# Nanobody substitutions against a DUF6471 domain

The binder covers a largely helical surface of a DUF6471 domain-containing protein from Alphaproteobacteria. Lysines and arginines surround small residues on one helix face, and the site extends over an adjoining loop and neighbouring helices.

Target sequence: MPERTDWEEKAKGILRSEMARHSVTYAQLVEKLAKKGIEDNERNLRNKVSRGKFTAGFLLQCLSALGCTSLQLE

Starting nanobody (VHH): QVQLQESGGGLVQAGGSLRLSCAASGSIDSSYAMGWYRQAPGKEREQVAGIFSGDYTFYADSVKGRFTISRDNDTVYLQMNSLKPEDTAVYYCAALNEDTEADPFDYDYWGQGTQVTVSS

All structures and binding outcomes here are computed, not measured. Numbering is sequential along each chain and follows no antibody scheme. Residues belong to the binder unless marked as the target's.

Initially, CDR2 lies along the target helix from E9 to R21, while CDR3 reaches target R16, the S23 to T25 loop and R46. Each mutant is made from and compared with the parent, the best design so far.

## 1. Positions 54 and 59

Changing G to A at position 54 and Y to Q at position 59 is predicted to be beneficial. The added methyl of A54 rests against target E9 and K10, which glycine only grazes, while position 59 stays marginal to target R21. The new packing may explain the gain, though neither substitution is isolated. Both carry forward.

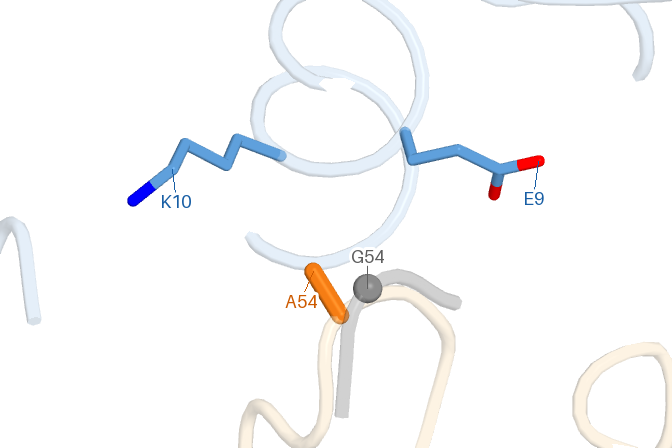
G to A at position 54 beside target E9 and K10, with the old side chain gray, the new one orange and target residues blue. Only one of the repeated predictions is pictured each time, with dashes for its possible hydrogen bonds; the text goes by what most predictions agree on, which may be fewer bonds.

## 2. Positions 96 and 100

L to F at position 96 with T to I at position 100 is predicted to be strongly deleterious. No reliable complex emerges. The original residues only brush target R16 and S50, respectively, so their contacts do not explain the loss.

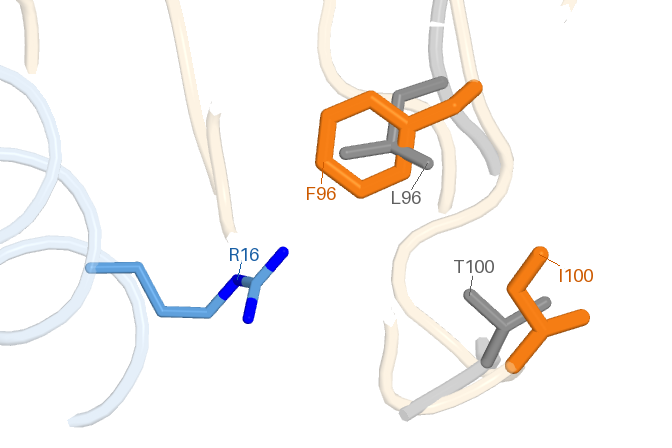
L to F at position 96 and T to I at position 100, with target R16.

## 3. Positions 56 and 105

The mutant with Y to S at position 56 and F to M at position 105 is a better predicted binder and becomes the parent. S56 gives up most of tyrosine's contacts, keeping target G13 and hydrogen bonding to the target I14 backbone. M105 retains target S23 and V24 but releases A20 and T25. Gains elsewhere may compensate: Q47 hydrogen bonds to the target A20 backbone, and D61 forms a salt bridge with target R21.

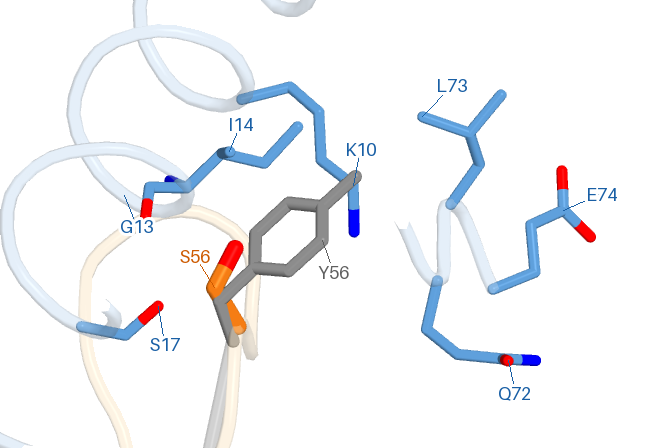
Y to S at position 56, with target K10, G13, I14, Q72 and L73.

## 4. Positions 98 and 105

E to Q at position 98 plus M to F at position 105 is predicted to be very harmful. The salt bridge to target R16 becomes a hydrogen bond, and the A54 packing and D61 bridge disappear. Although F105 regains target A20 and T25, that may not offset removing an acid from this basic patch.

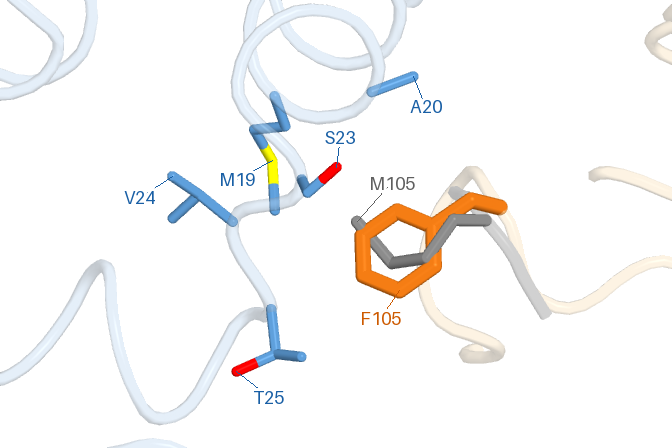
M to F at position 105, with target A20, S23, V24 and T25.

## 5. Positions 58 and 103

Together, F to I at position 58 and D to N at position 103 are predicted to be neutral, and the parent stays. I58 still covers target A20 and R21 and adds S17. N103 loses the salt bridge to target R46 but keeps its contacts with target T25 and the Y26 backbone, suggesting that this charge is dispensable.

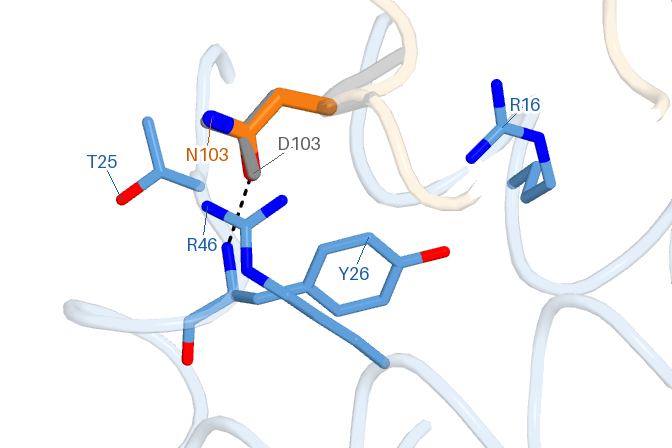
D to N at position 103, with target R16, T25, Y26 and R46.

## 6. Positions 52 and 98

F to Y at position 52 with E to N at position 98 gives a poorer predicted binder. Y52 preserves the ring's contacts and adds target G13. N98 hydrogen bonds to target R16 without pairing with its charge, a plausible cost alongside lost A54 packing.

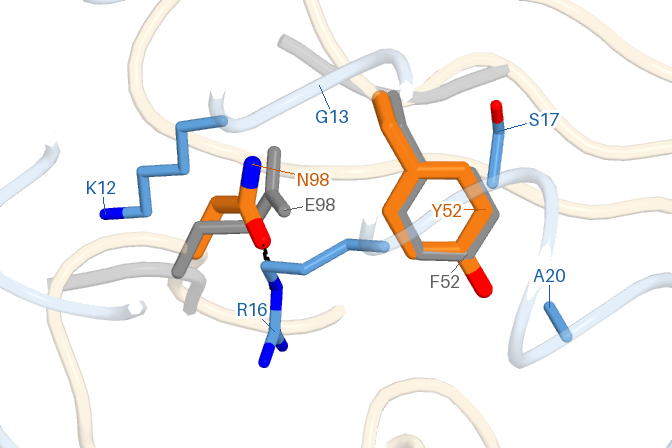
F to Y at position 52 and E to N at position 98, with target K12, G13 and R16.

## 7. Positions 58 and 105

Substituting F to T at position 58 and M to T at position 105 is predicted to be deleterious. T58 trades target A20 for S17, T105 loses target V24, and P104 also leaves target A20. Threonine may be too short to cover these nonpolar spots.

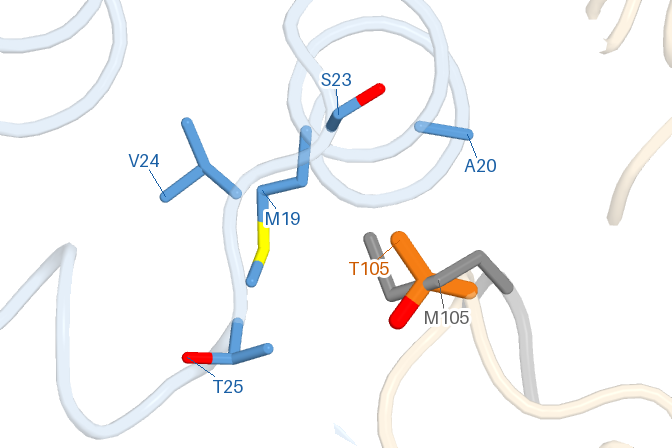
M to T at position 105, with target A20, S23 and V24.

## 8. Positions 57 and 102

With T to G at position 57 and A to Y at position 102, the mutant is a much poorer predicted binder. G57 loses a faint contact with target S17, and the D61 bridge breaks. Y102 keeps its backbone hydrogen bond to target R16. Its bulk may disturb CDR3, but the contacts show no clear cause.

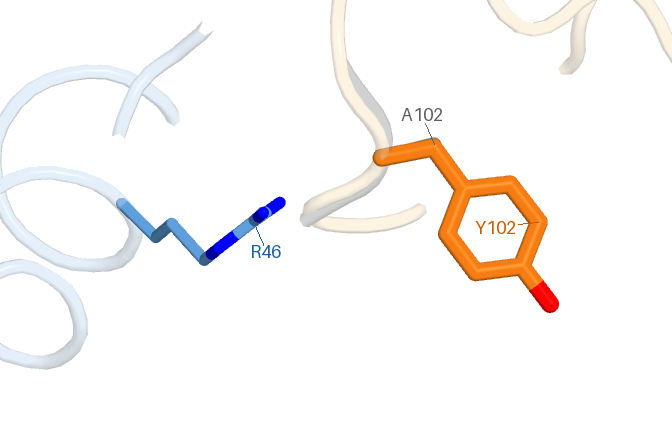
A to Y at position 102, with target R46.

## 9. Positions 52, 53 and 103

Combining F to L at position 52, S to Y at position 53 and D to S at position 103 is predicted to be severely harmful. The binder cannot be placed with confidence. Losing the ring over target R16, S17 and A20, crowding near target K12, or shortening the side chain that reaches target Y26 could each contribute.

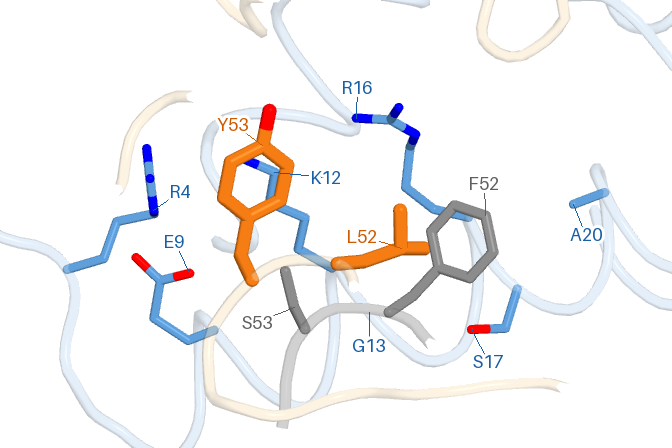
F to L at position 52 and S to Y at position 53, with target K12, R16, S17 and A20.

## 10. Positions 56, 58 and 101

S to Y at position 56, F to Y at position 58 and E to D at position 101 make a far poorer predicted binder. Y56 broadens its packing, and Y58 keeps target A20 and R21. However, the shorter D101 loses the hydrogen bond to target N47, F52 leaves target R16, and the D61 bridge opens. These losses may outweigh the added packing.

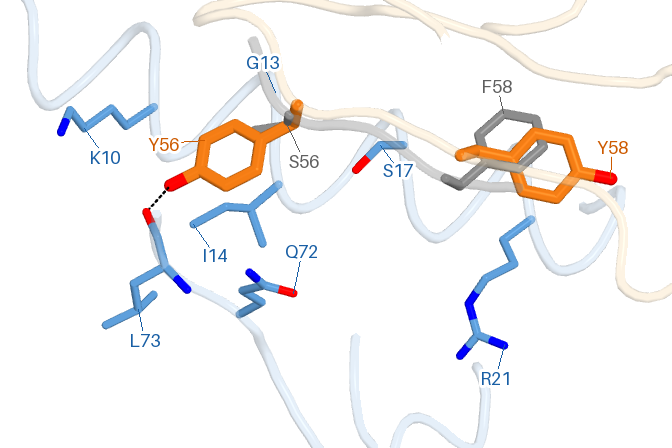
S to Y at position 56 and F to Y at position 58, with target K10, I14, R21 and L73.

## 11. Positions 31 and 96

S to N at position 31 alongside L to G at position 96 is predicted to be harmful. N31 just reaches target E9, while G96 loses a glancing contact with target R16. Q47, D61 and P104 also lose contacts, perhaps because glycine loosens CDR3 and shifts the binder.

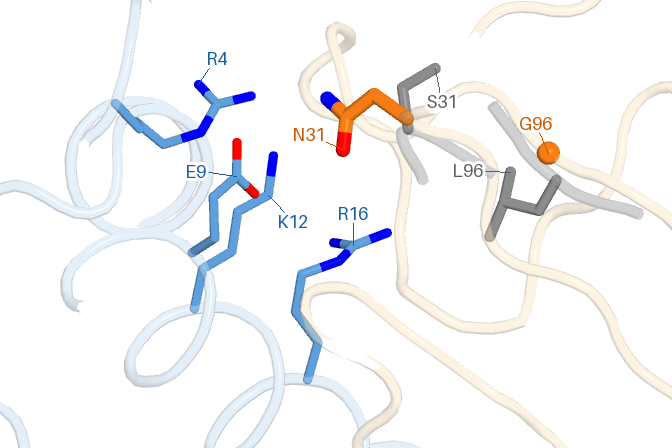
S to N at position 31 and L to G at position 96, with target E9 and R16.

## 12. Positions 58 and 98

The pairing of F to L at position 58 and E to R at position 98 is predicted to be highly deleterious. It yields no dependable bound structure. A likely reason is repulsion, since a positive charge replaces the acid paired with target R16.

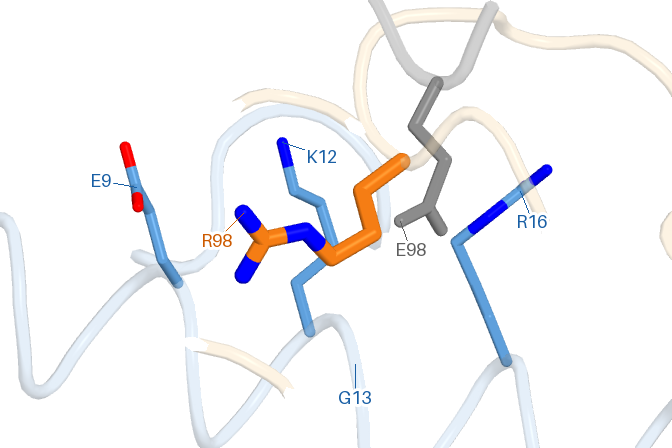
E to R at position 98, with target E9, K12, G13 and R16.

## 13. Positions 56 and 58

A mutant carrying S to D at position 56 and F to L at position 58 is a much poorer predicted binder. Yet D56 gains a salt bridge to target K10, and L58 retains target A20 and R21, although the D61 bridge is lost. Stripping water from a carboxylate beside target G13 and I14 may cost more than the new bridge returns.

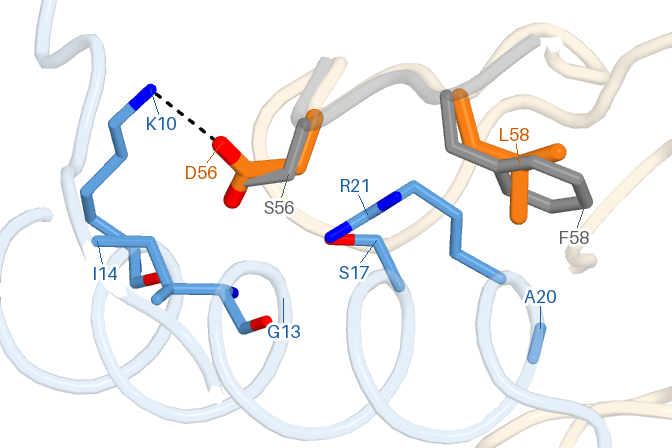
S to D at position 56 and F to L at position 58, with target K10, I14, A20 and R21.

## 14. Positions 59 and 101

Reverting Q to Y at position 59 while changing E to D at position 101 is predicted to be deleterious. Position 59 still only skims target R21, but the D61 bridge disappears. D101 holds target R46 and again misses N47, suggesting that glutamate's length matters, though the reversion may contribute.

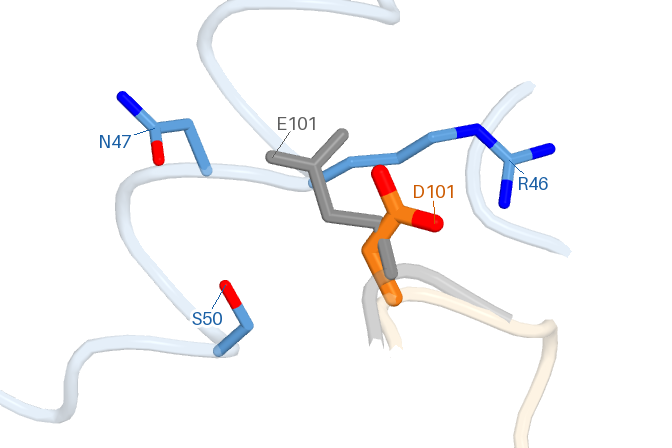
E to D at position 101, with target R46, N47 and S50.

## 15. Positions 58, 100 and 105

F to N at position 58, T to N at position 100 and M to F at position 105 are jointly predicted to be harmful. N58 exchanges packing against target A20 for a hydrogen bond to the target S17 backbone, possibly a poor trade. N100 makes no lasting contact, and F105 recovers target A20 and T25 without rescuing the mutant.

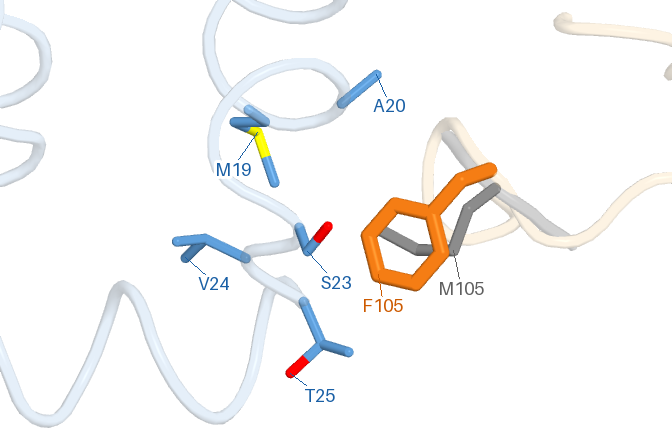
M to F at position 105, with target M19, A20 and S23 to T25.

## 16. Positions 52 and 100

F to Y at position 52 with T to R at position 100 is predicted to be harmless but brings no gain, so the parent stays. Y52 keeps target S17 and A20 while leaving R16. R100 has no stable target partner, which may explain why its charge is tolerated.

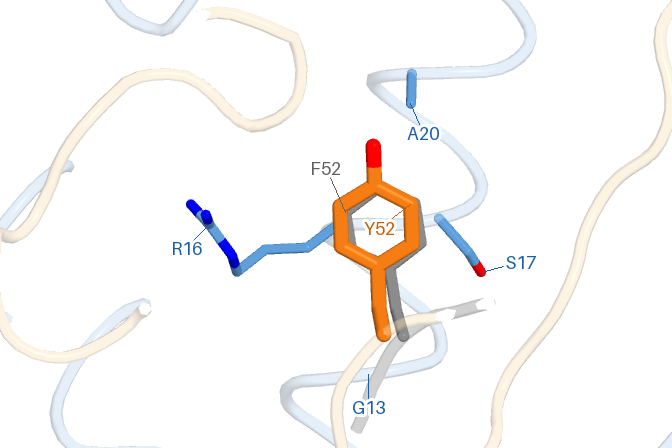
F to Y at position 52, with target G13, R16, S17 and A20.

## 17. Positions 52, 102 and 103

Introducing F to V at position 52, A to V at position 102 and D to I at position 103 gives a far poorer predicted binder. The modelled complex is unreliable. V52 lacks the ring that covers the target helix, and the I103 side chain cannot hydrogen bond to target Y26, but any of the substitutions could be responsible.

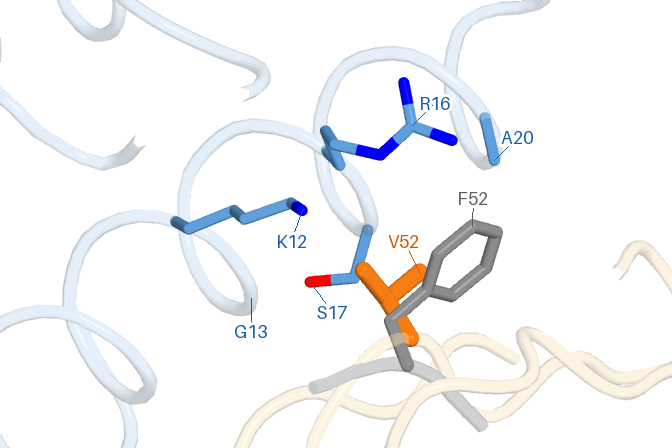
F to V at position 52, overlaid on the parent's pose, with target R16, S17 and A20.

## 18. Positions 52, 56 and 57

The combination of F to Y at position 52, S to M at position 56 and T to G at position 57 is predicted to be helpful, and all are kept. M56 replaces serine's hydrogen bond with wider packing across target K10, G13, I14 and L73. Y52 and G57 retain their predecessors' contacts, while S53 and E98 gain packing against target K12 and R16, respectively. Methionine's flexible, nonpolar chain may suit this patch, though its effect is not isolated. The gain comes despite losing the Q47 hydrogen bond and D61 bridge.

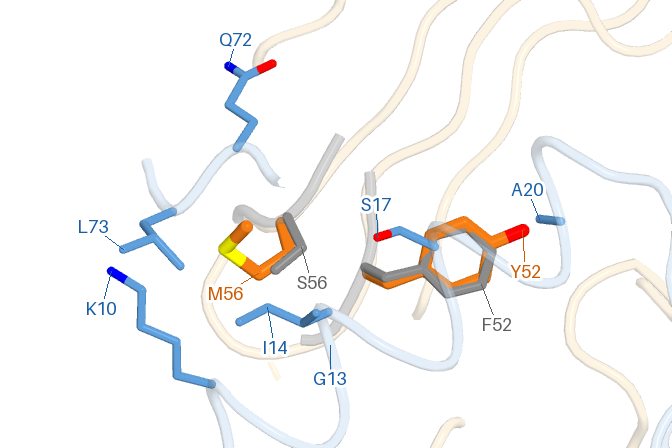
S to M at position 56 and F to Y at position 52, with target K10, G13, I14, S17, A20 and L73.

## What the target wants from a binder

Mutant 18 is the best design overall and a far better predicted binder than the start. It carries Y52, A54, M56, G57, Q59 and M105, and its interface is modelled with confidence.

Final sequence: QVQLQESGGGLVQAGGSLRLSCAASGSIDSSYAMGWYRQAPGKEREQVAGIYSADMGFQADSVKGRFTISRDNDTVYLQMNSLKPEDTAVYYCAALNEDTEADPMDYDYWGQGTQVTVSS

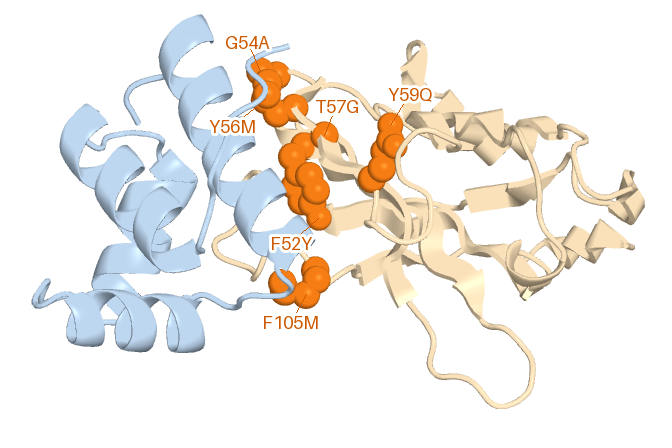
The final complex, with the target pale blue, the binder pale orange and side chains that differ from the start as orange spheres.

Because substitutions come in groups, preferences at single positions are inferences. In CDR2, the predictions favor F or Y at 52 over target S17 and A20, alanine at 54 against target E9 and K10, and an uncharged residue such as methionine at 56. At 58, they favor F, or possibly I, against target A20 and R21.

In CDR3, they favor glutamate at 98 to pair with target R16 and at 101 to reach target N47. They also favor a small A102, D or N at 103 for the target Y26 backbone, P104 against the target helix, and M105 on target S23 and V24.

The predictions argue against removing or reversing the charge at 98, shortening E101, replacing L96, enlarging A102, or placing an acid at 56 or a small polar residue at 58. Leucine and tyrosine at 58 also appear only in much poorer mutants. An extra salt bridge or a larger ring does not by itself ensure better predicted binding.